Side-chain changes in a nanobody designed against ribosome-binding factor A

The target is ribosome-binding factor A from Gammaproteobacteria: MPPKEFSRARRVADQLRRELAEMLLREVNDPRFAGVTLSEVEVSRDLSHAKVFVTLPADADVTATIKALNNASGYLRRGLAQRLHLRYLPQLRFKHDTALERAHRLSELIDRAVAEDERRGRGPGGRGDGREG

The starting nanobody, numbered sequentially along its chain, is: QVQLVETGGGLVQAGGSLRLSCAASGNIANANILGWYRQAPGKQRELVAAIDSGGFAIYADSVQGRFTISRDNAKNAVYLQMNSLTPEDTAVYFCNAIFYYSRIDGDVPIYWGQGTQVTVSS

Computed backbone of the complex, before any changes:
Amino acid sequence: MPPKEFSRARRVADQLRRELAEMLLREVNDPRFAGVTLSEVEVSRDLSHAKVFVTLPADADVTATIKALNNASGYLRRGLAQRLHLRYLPQLRFKHDTALERAHRLSELIDRAVAEDERRGRGPGGRGDGREG
Amino acid sequence: QVQLVETGGGLVQAGGSLRLSCAASGNIANANILGWYRQAPGKQRELVAAIDSGGFAIYADSVQGRFTISRDNAKNAVYLQMNSLTPEDTAVYFCNAIFYYSRIDGDVPIYWGQGTQVTVSS
Repeated sequence: MPPKEFSRARRVADQLRRELAEMLLREVNDPRFAGVTLSEVEVSRDLSHAKVFVTLPADADVTATIKALNNASGYLRRGLAQRLHLRYLPQLRFKHDTALERAHRLSELIDRAVAEDERRGRGPGGRGDGREG
Repeated sequence: QVQLVETGGGLVQAGGSLRLSCAASGNIANANILGWYRQAPGKQRELVAAIDSGGFAIYADSVQGRFTISRDNAKNAVYLQMNSLTPEDTAVYFCNAIFYYSRIDGDVPIYWGQGTQVTVSS
């Protein structure tokens, strides 16, 4: 059974991804953010921090764009709080989400999960603690 | 609770194609990662392909460009399209689902299917 903080973190991450994407598209008219697309949002277990992974146009100045997004993070966070009517939101940190970074992140998560499963004796042909019934 | 059942395996000639399907008895829309692994006789289990909740996929080098993973949350299923098959692709193929739960003891539930045999003849 997942802990409440983890389940809430996933729900908050989904909510932030949707609302921040709409806000960047419709309300923030800053040429530095042209073509920025959100790919993934990860929220910490205590809901205090959020990593916001973004993709950029091929010709974008990546360093400058990420720096600009992070410099604007307080402004963006306040706008999100108003849209969501929440007393607190995670602090935002923007990161460039290259295909290589996404692949590394996914591979690391898979490796950690499978290693933990093998340590507990679960795997193909074994019995898992999450067994049906 | 999630049970996974693979179908679509069988015997195919080299150069042929197969499409594996994995049907889930629980809601896999909440799974962080859905994947396919394979194990050939005398070899270690290896990752073939995985796809995250946003649709981003990764592949083993040996299958890149030939295999495609996809997920259909409405049908509660994950698929593996296998093209240009070679005898080295012969293995039992397993579907899995990973639910990320960072705060529970030993807390990343992984569910595995029973496996489906794929045999590629020369």

All structures and outcomes here are computed rather than measured, and come from judging the interface of each predicted complex.

The first mutant, Ile98Asn with Asp105Ala, underperforms the starting design in silico. The binder's CDR3 gives up a hydrophobic side chain and a negative charge, but neither design is placed reliably on the target, so contacts cannot explain the loss.

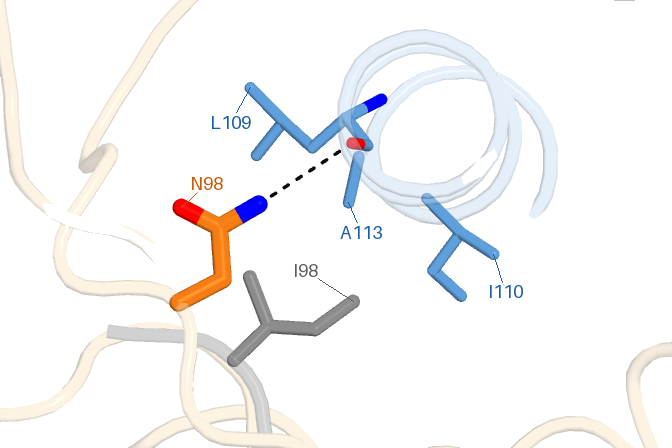
Ile98Asn near target Leu109, Ile110 and Ala113, with the old side chain gray, the new one orange and target residues blue. In every panel, a dashed line is a polar contact in that particular model; the text counts only contacts that most of the models share.

Tyr100Phe with Ile110Thr leaves predicted binding about the same. CDR3 loses one hydroxyl and gains another, the placement remains uncertain, and the starting sequence stays as the working design.

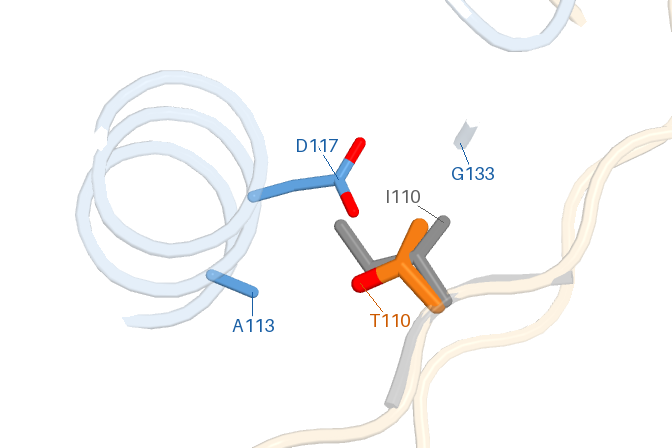
Ile110Thr near target Ala113, Asp117 and Gly133, with the old binder overlaid on the new pose.

Asn32Asp, in CDR1, is a predicted gain and becomes the working design. Replacing the amide with a carboxylate yields a credible pose, although Asp32 has no consistent target partner in it to account for the improvement.

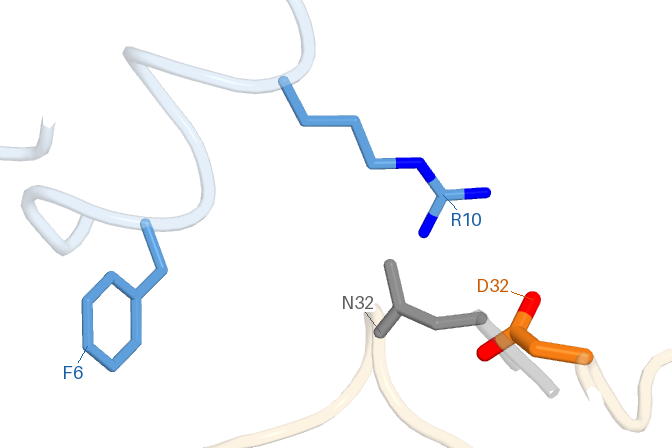
Asn32Asp near target Phe6 and Arg10.

Val108Pro with Ile110Lys is expected to hurt. Both original CDR3 residues rest against target Ala113, and binder Ile110 also meets target Val114 and Asp117. The mutant has no dependable pose. Lysine may suit this partly nonpolar helix face poorly, but its effect is not separated from the proline's.

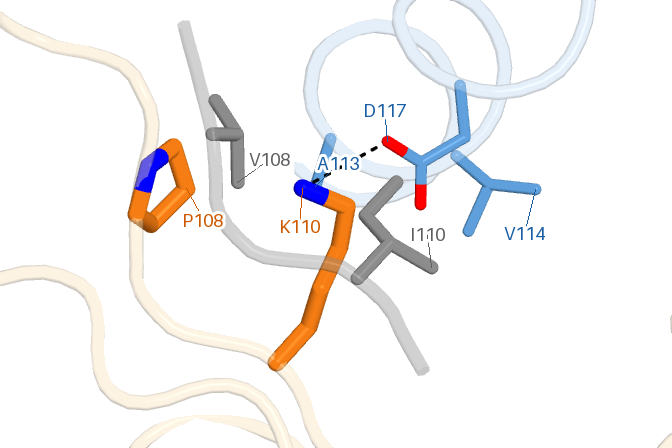
Val108Pro and Ile110Lys near target Ala113, Val114 and Asp117.

Gly54Thr with Pro109Val brings a large predicted gain, and both changes are carried forward. In CDR2, Thr54 hydrogen-bonds to target Arg102 where glycine had no lasting contact, while binder position 109 has no regular partner before or after. The pose shifts: Asp32 now forms a salt bridge with target Arg10, the Asn30 backbone bonds to that arginine, and Tyr100 bonds to the backbone of target Leu109. These links may outweigh the lost bridge from binder Asp107 to target Arg120, though neither change can be credited alone.

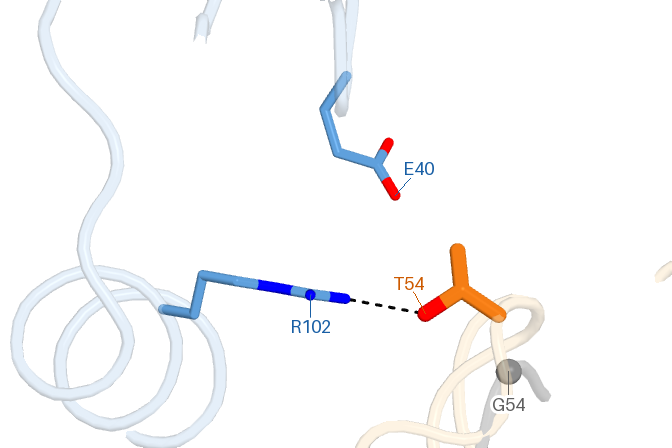
Gly54Thr near target Glu40 and Arg102.

The mutant carrying Gly26Asp and Ile58Tyr is a poorer predicted binder. Position 26 stays out of steady contact. Ile58, in CDR2, lies against target Ala103, Leu106 and Ser107, and tyrosine loses Ala103, which suggests that the larger ring fits this helix less well.

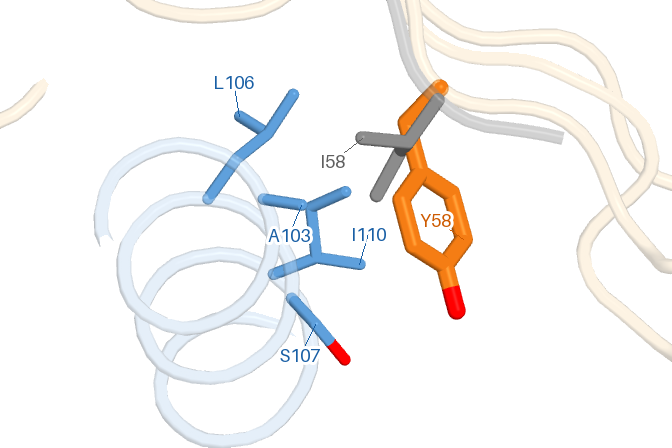
Ile58Tyr near target Ala103, Leu106, Ser107 and Ile110.

With Ile58Asp and Tyr101Lys, the nanobody is far less likely to bind, by the model. Charges replace both the isoleucine on the target helix and a tyrosine lying against target Pro3, and no reliable pose remains. The cost of burying charge against nonpolar surfaces is a plausible cause.

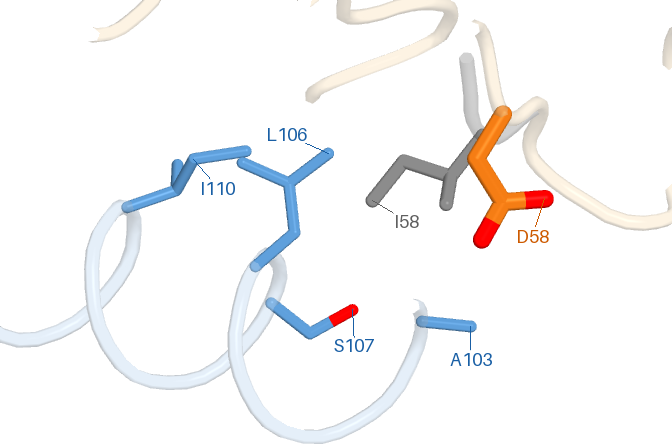
Ile58Asp overlaid on the earlier pose, near target Ala103, Leu106, Ser107 and Ile110.

Phe56Trp with Arg103Asn underperforms the working design in silico. Phe56 covers target Arg102, Ala103 and Leu106, whereas tryptophan, in a shifted pose, meets Ala99 and Arg102. Binder Arg103 forms a salt bridge with target Glu40 and lies along Glu42 and Leu109; the short, neutral asparagine touches target Arg10 instead. Either the altered helix packing or the lost charge pair could be responsible.

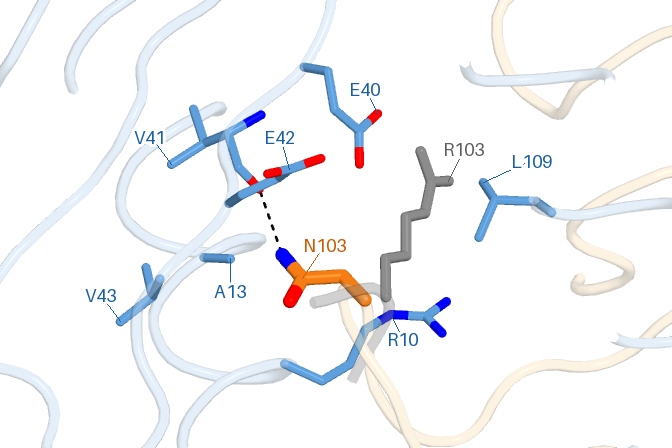
Arg103Asn near target Arg10, Glu40, Glu42 and Leu109.

Combining Tyr100Asn with Ser102Gly gives a predicted loss. Tyr100 lies against target Leu109 and Ala113 and hydrogen-bonds to their backbones. Asparagine still touches Leu109 and keeps a main-chain bond to target Arg10, but seems too short for the bonds to the helix. Position 102 only grazes the target in either form, although glycine might loosen the loop and contribute to the accompanying shift in pose.

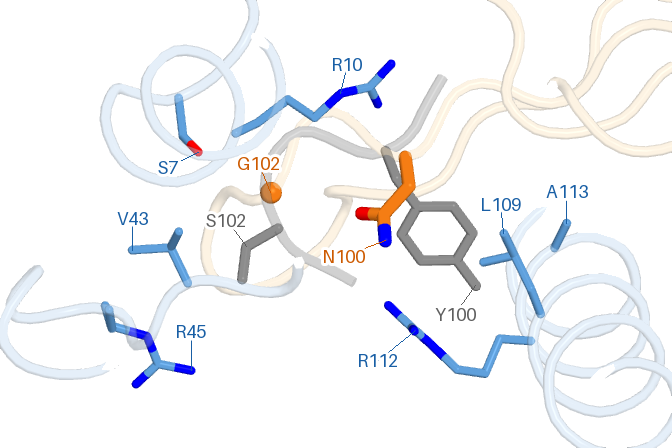
Tyr100Asn and Ser102Gly near target Ser7, Arg10, Leu109 and Ala113.

Ile98Met with Arg103His also makes a poorer predicted binder. Methionine retains the contacts with target Ile110 and Ala113. Histidine keeps most of the arginine's partners but loses the salt bridge to target Glu40. Both replacements of binder Arg103 thus hint that these target glutamates prefer a long cation, though neither is tested alone.

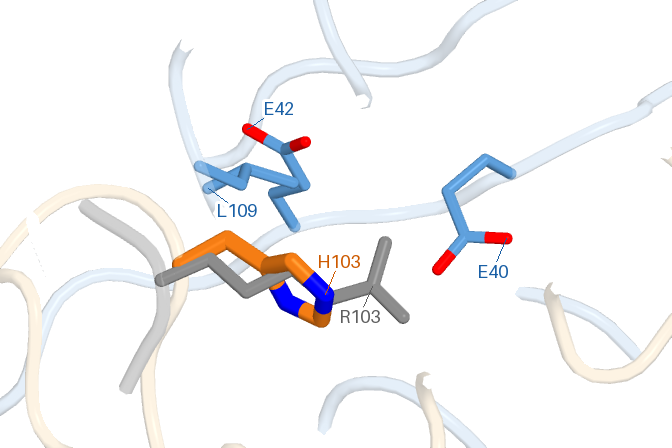
Arg103His near target Glu40, Glu42 and Leu109.

Asp52Ser with Val108Pro outperforms the working design in silico and replaces it. Asp52, in CDR2, pairs with target Arg102 but also sits close to the like charge of target Glu40. Serine gives up both interactions while still touching target Leu106, so relief of repulsion may contribute. Pro108 keeps valine's contacts with target Ala113 and Glu116 and may stiffen CDR3, although a backbone bond to target Arg120 disappears, as does Thr54's bond to Arg102. That proline is accepted here points to Ile110Lys as the likelier cause of the earlier loss.

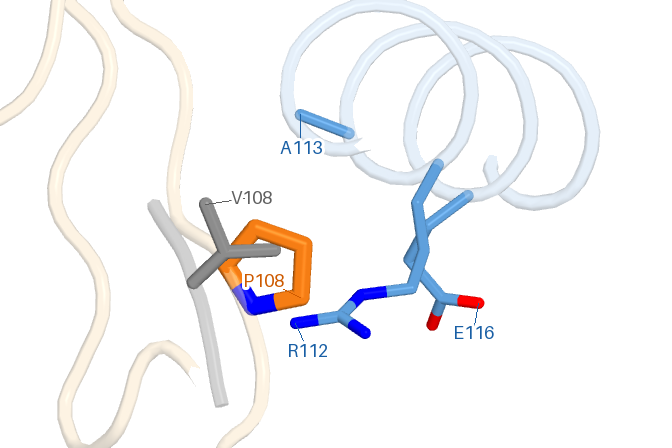
Val108Pro near target Arg112, Ala113 and Glu116.

The reversion Asp32Asn causes a large predicted loss. The salt bridge with target Arg10 dwindles to a glancing contact, the pose moves, and packing on target Pro3, Phe6 and Val114 is reduced. Since the two side chains are nearly the same size, charge is probably what matters.

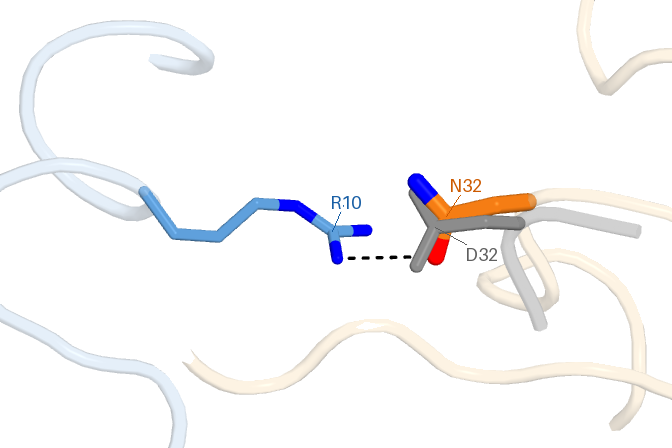
Asp32Asn near target Arg10.

Ile33Trp is expected to hurt greatly. This CDR1 isoleucine nestles among target Leu106, Leu109 and Ile110, and with tryptophan the binder can no longer be placed with confidence. The indole is presumably too bulky for that hydrophobic patch.

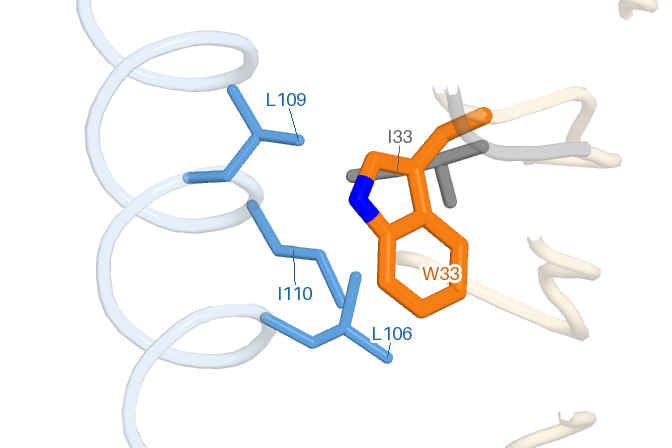
Ile33Trp near target Leu106, Leu109 and Ile110.

Asp105Tyr with Gly106Thr yields a much poorer predicted binder. Asp105 rests on target Ser44 and Arg45 and hydrogen-bonds to the latter's backbone, whereas tyrosine finds no stable contact. Binder position 106 remains marginal. As the pose shifts, binder Ser102 loses its bond to target Val43 and binder Arg103 leaves target Glu42, suggesting that this stretch of CDR3 engages as a unit.

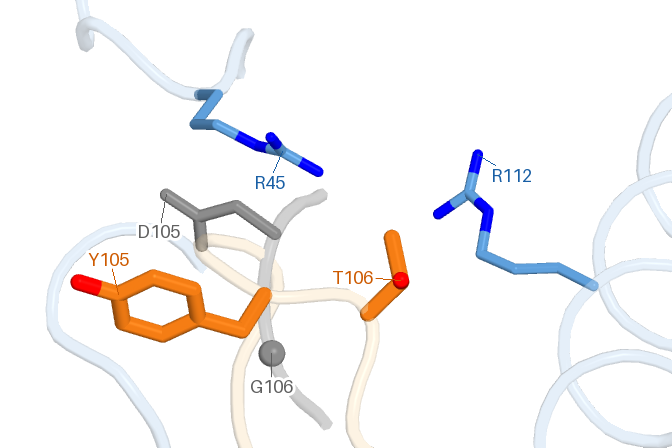
Asp105Tyr and Gly106Thr near target Arg45 and Arg112, with the old binder overlaid on the new pose.

Asp32Trp underperforms by a wide margin in silico. The ring lies against target Arg10 but cannot form the salt bridge, and binder Tyr101 lets go of target Ser7. New packing on target Phe6 apparently does not compensate, which again argues for a negative charge at position 32.

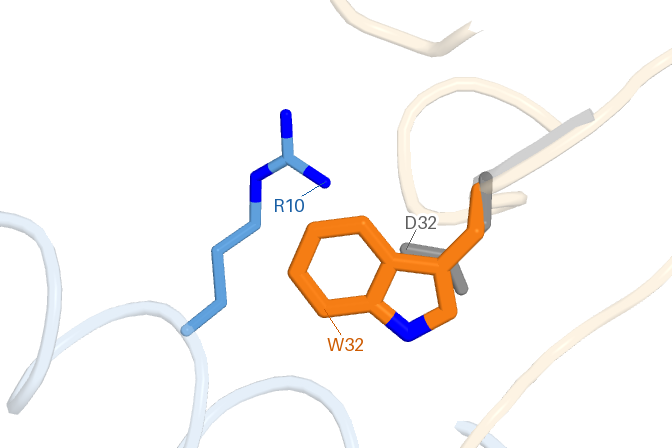
Asp32Trp near target Arg10.

Tyr101Phe with Asp105Asn makes binding far less likely, by the model. Tyr101 touches target Met1 and Ser7 and bonds to Ser7 through its backbone; in the altered pose, phenylalanine meets target Arg10 instead. Asn105 loses the hold on target Ser44 and Arg45, and binder Ile104 leaves target Glu42 and Val43. Shapes change little, so the hydroxyl, the charge or both appear important.

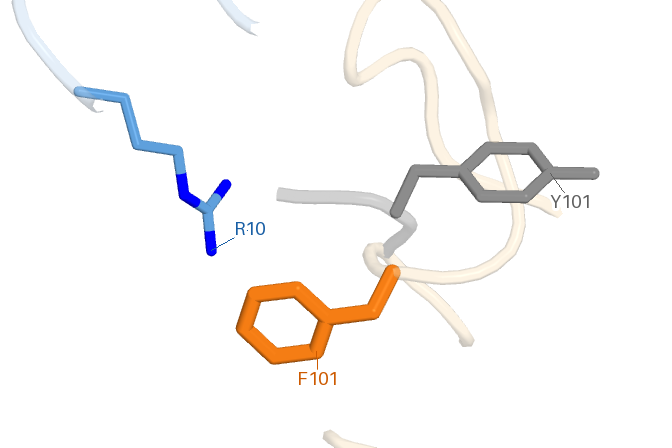
Tyr101Phe near target Arg10, with the old binder overlaid on the new pose.

Ile33Leu is roughly neutral in the prediction and is not adopted. Leucine reaches the same target residues, Leu106, Leu109 and Ile110. Set beside tryptophan, it suggests that size matters more here than the position of the branch.

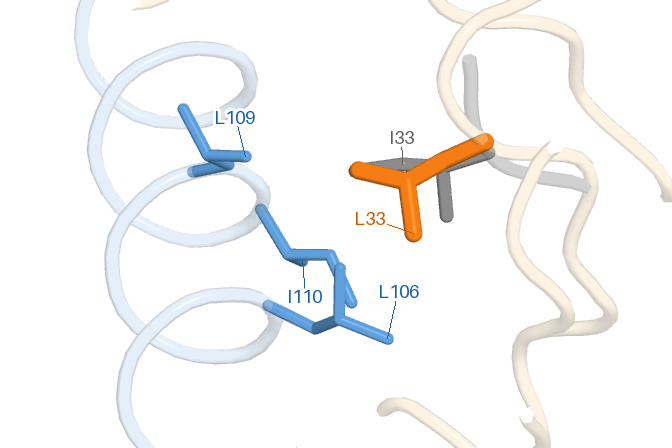
Ile33Leu near target Leu106, Leu109 and Ile110.

Asp32Asn with Ile98Thr produces a large predicted loss. The bridge to target Arg10 disappears again, and the smaller threonine only brushes target Ala113, against which isoleucine sat. Because Asp32Asn is very costly alone, the share due to Ile98Thr is unclear.

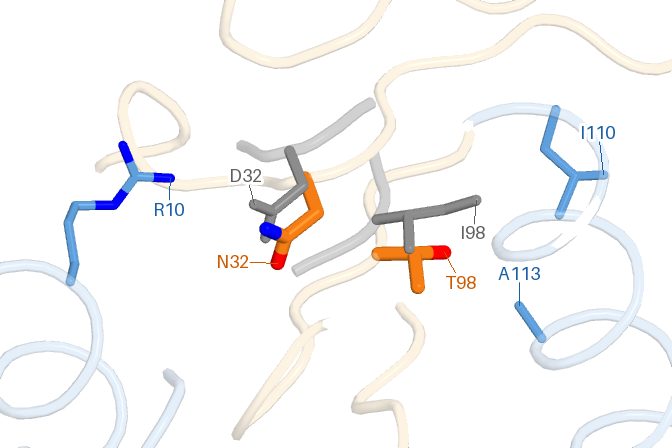
Asp32Asn and Ile98Thr near target Arg10, Ile110 and Ala113.

The best design overall carries Asn32Asp, Asp52Ser, Gly54Thr, Val108Pro and Pro109Val. It is a far better predicted binder than the start, with an interface modelled at moderate confidence. Its sequence is: QVQLVETGGGLVQAGGSLRLSCAASGNIANADILGWYRQAPGKQRELVAAISSTGFAIYADSVQGRFTISRDNAKNAVYLQMNSLTPEDTAVYFCNAIFYYSRIDGDPVIYWGQGTQVTVSS

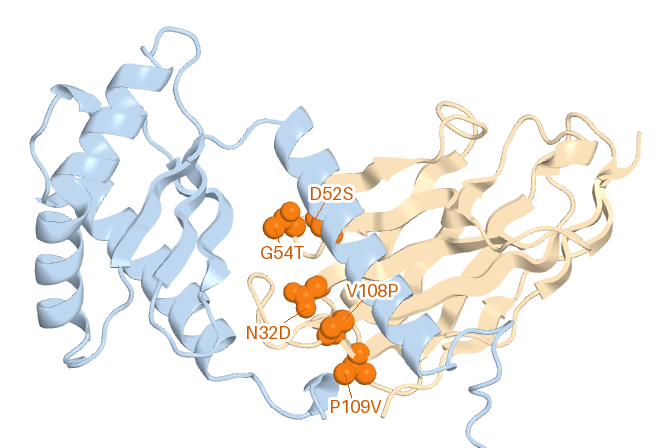
The final complex, with the target pale blue, the binder pale orange and side chains that differ from the start as orange spheres.

Against this target, the predictions favor a binder that covers the helix face from Ala103 to Val114 with nonpolar side chains, here the binder's Ile33, Phe56, Ile58, Ile98, Pro108 and Ile110. Position 33 does best with a medium-sized aliphatic residue. The clearest polar preference is a carboxylate at binder position 32, facing target Arg10. Paired changes give less direct support to the binder's Arg103 opposite target Glu40 and Glu42, Tyr100 reaching the helix backbone, Tyr101 by the target's N-terminus, Asp105 at target Ser44 and Arg45, and small neutral residues at 52 and 54. The predictions disfavor neutralizing Asp32 or crowding position 33 and, less certainly, placing charges or larger rings on the helix face or removing the polar groups that anchor CDR3.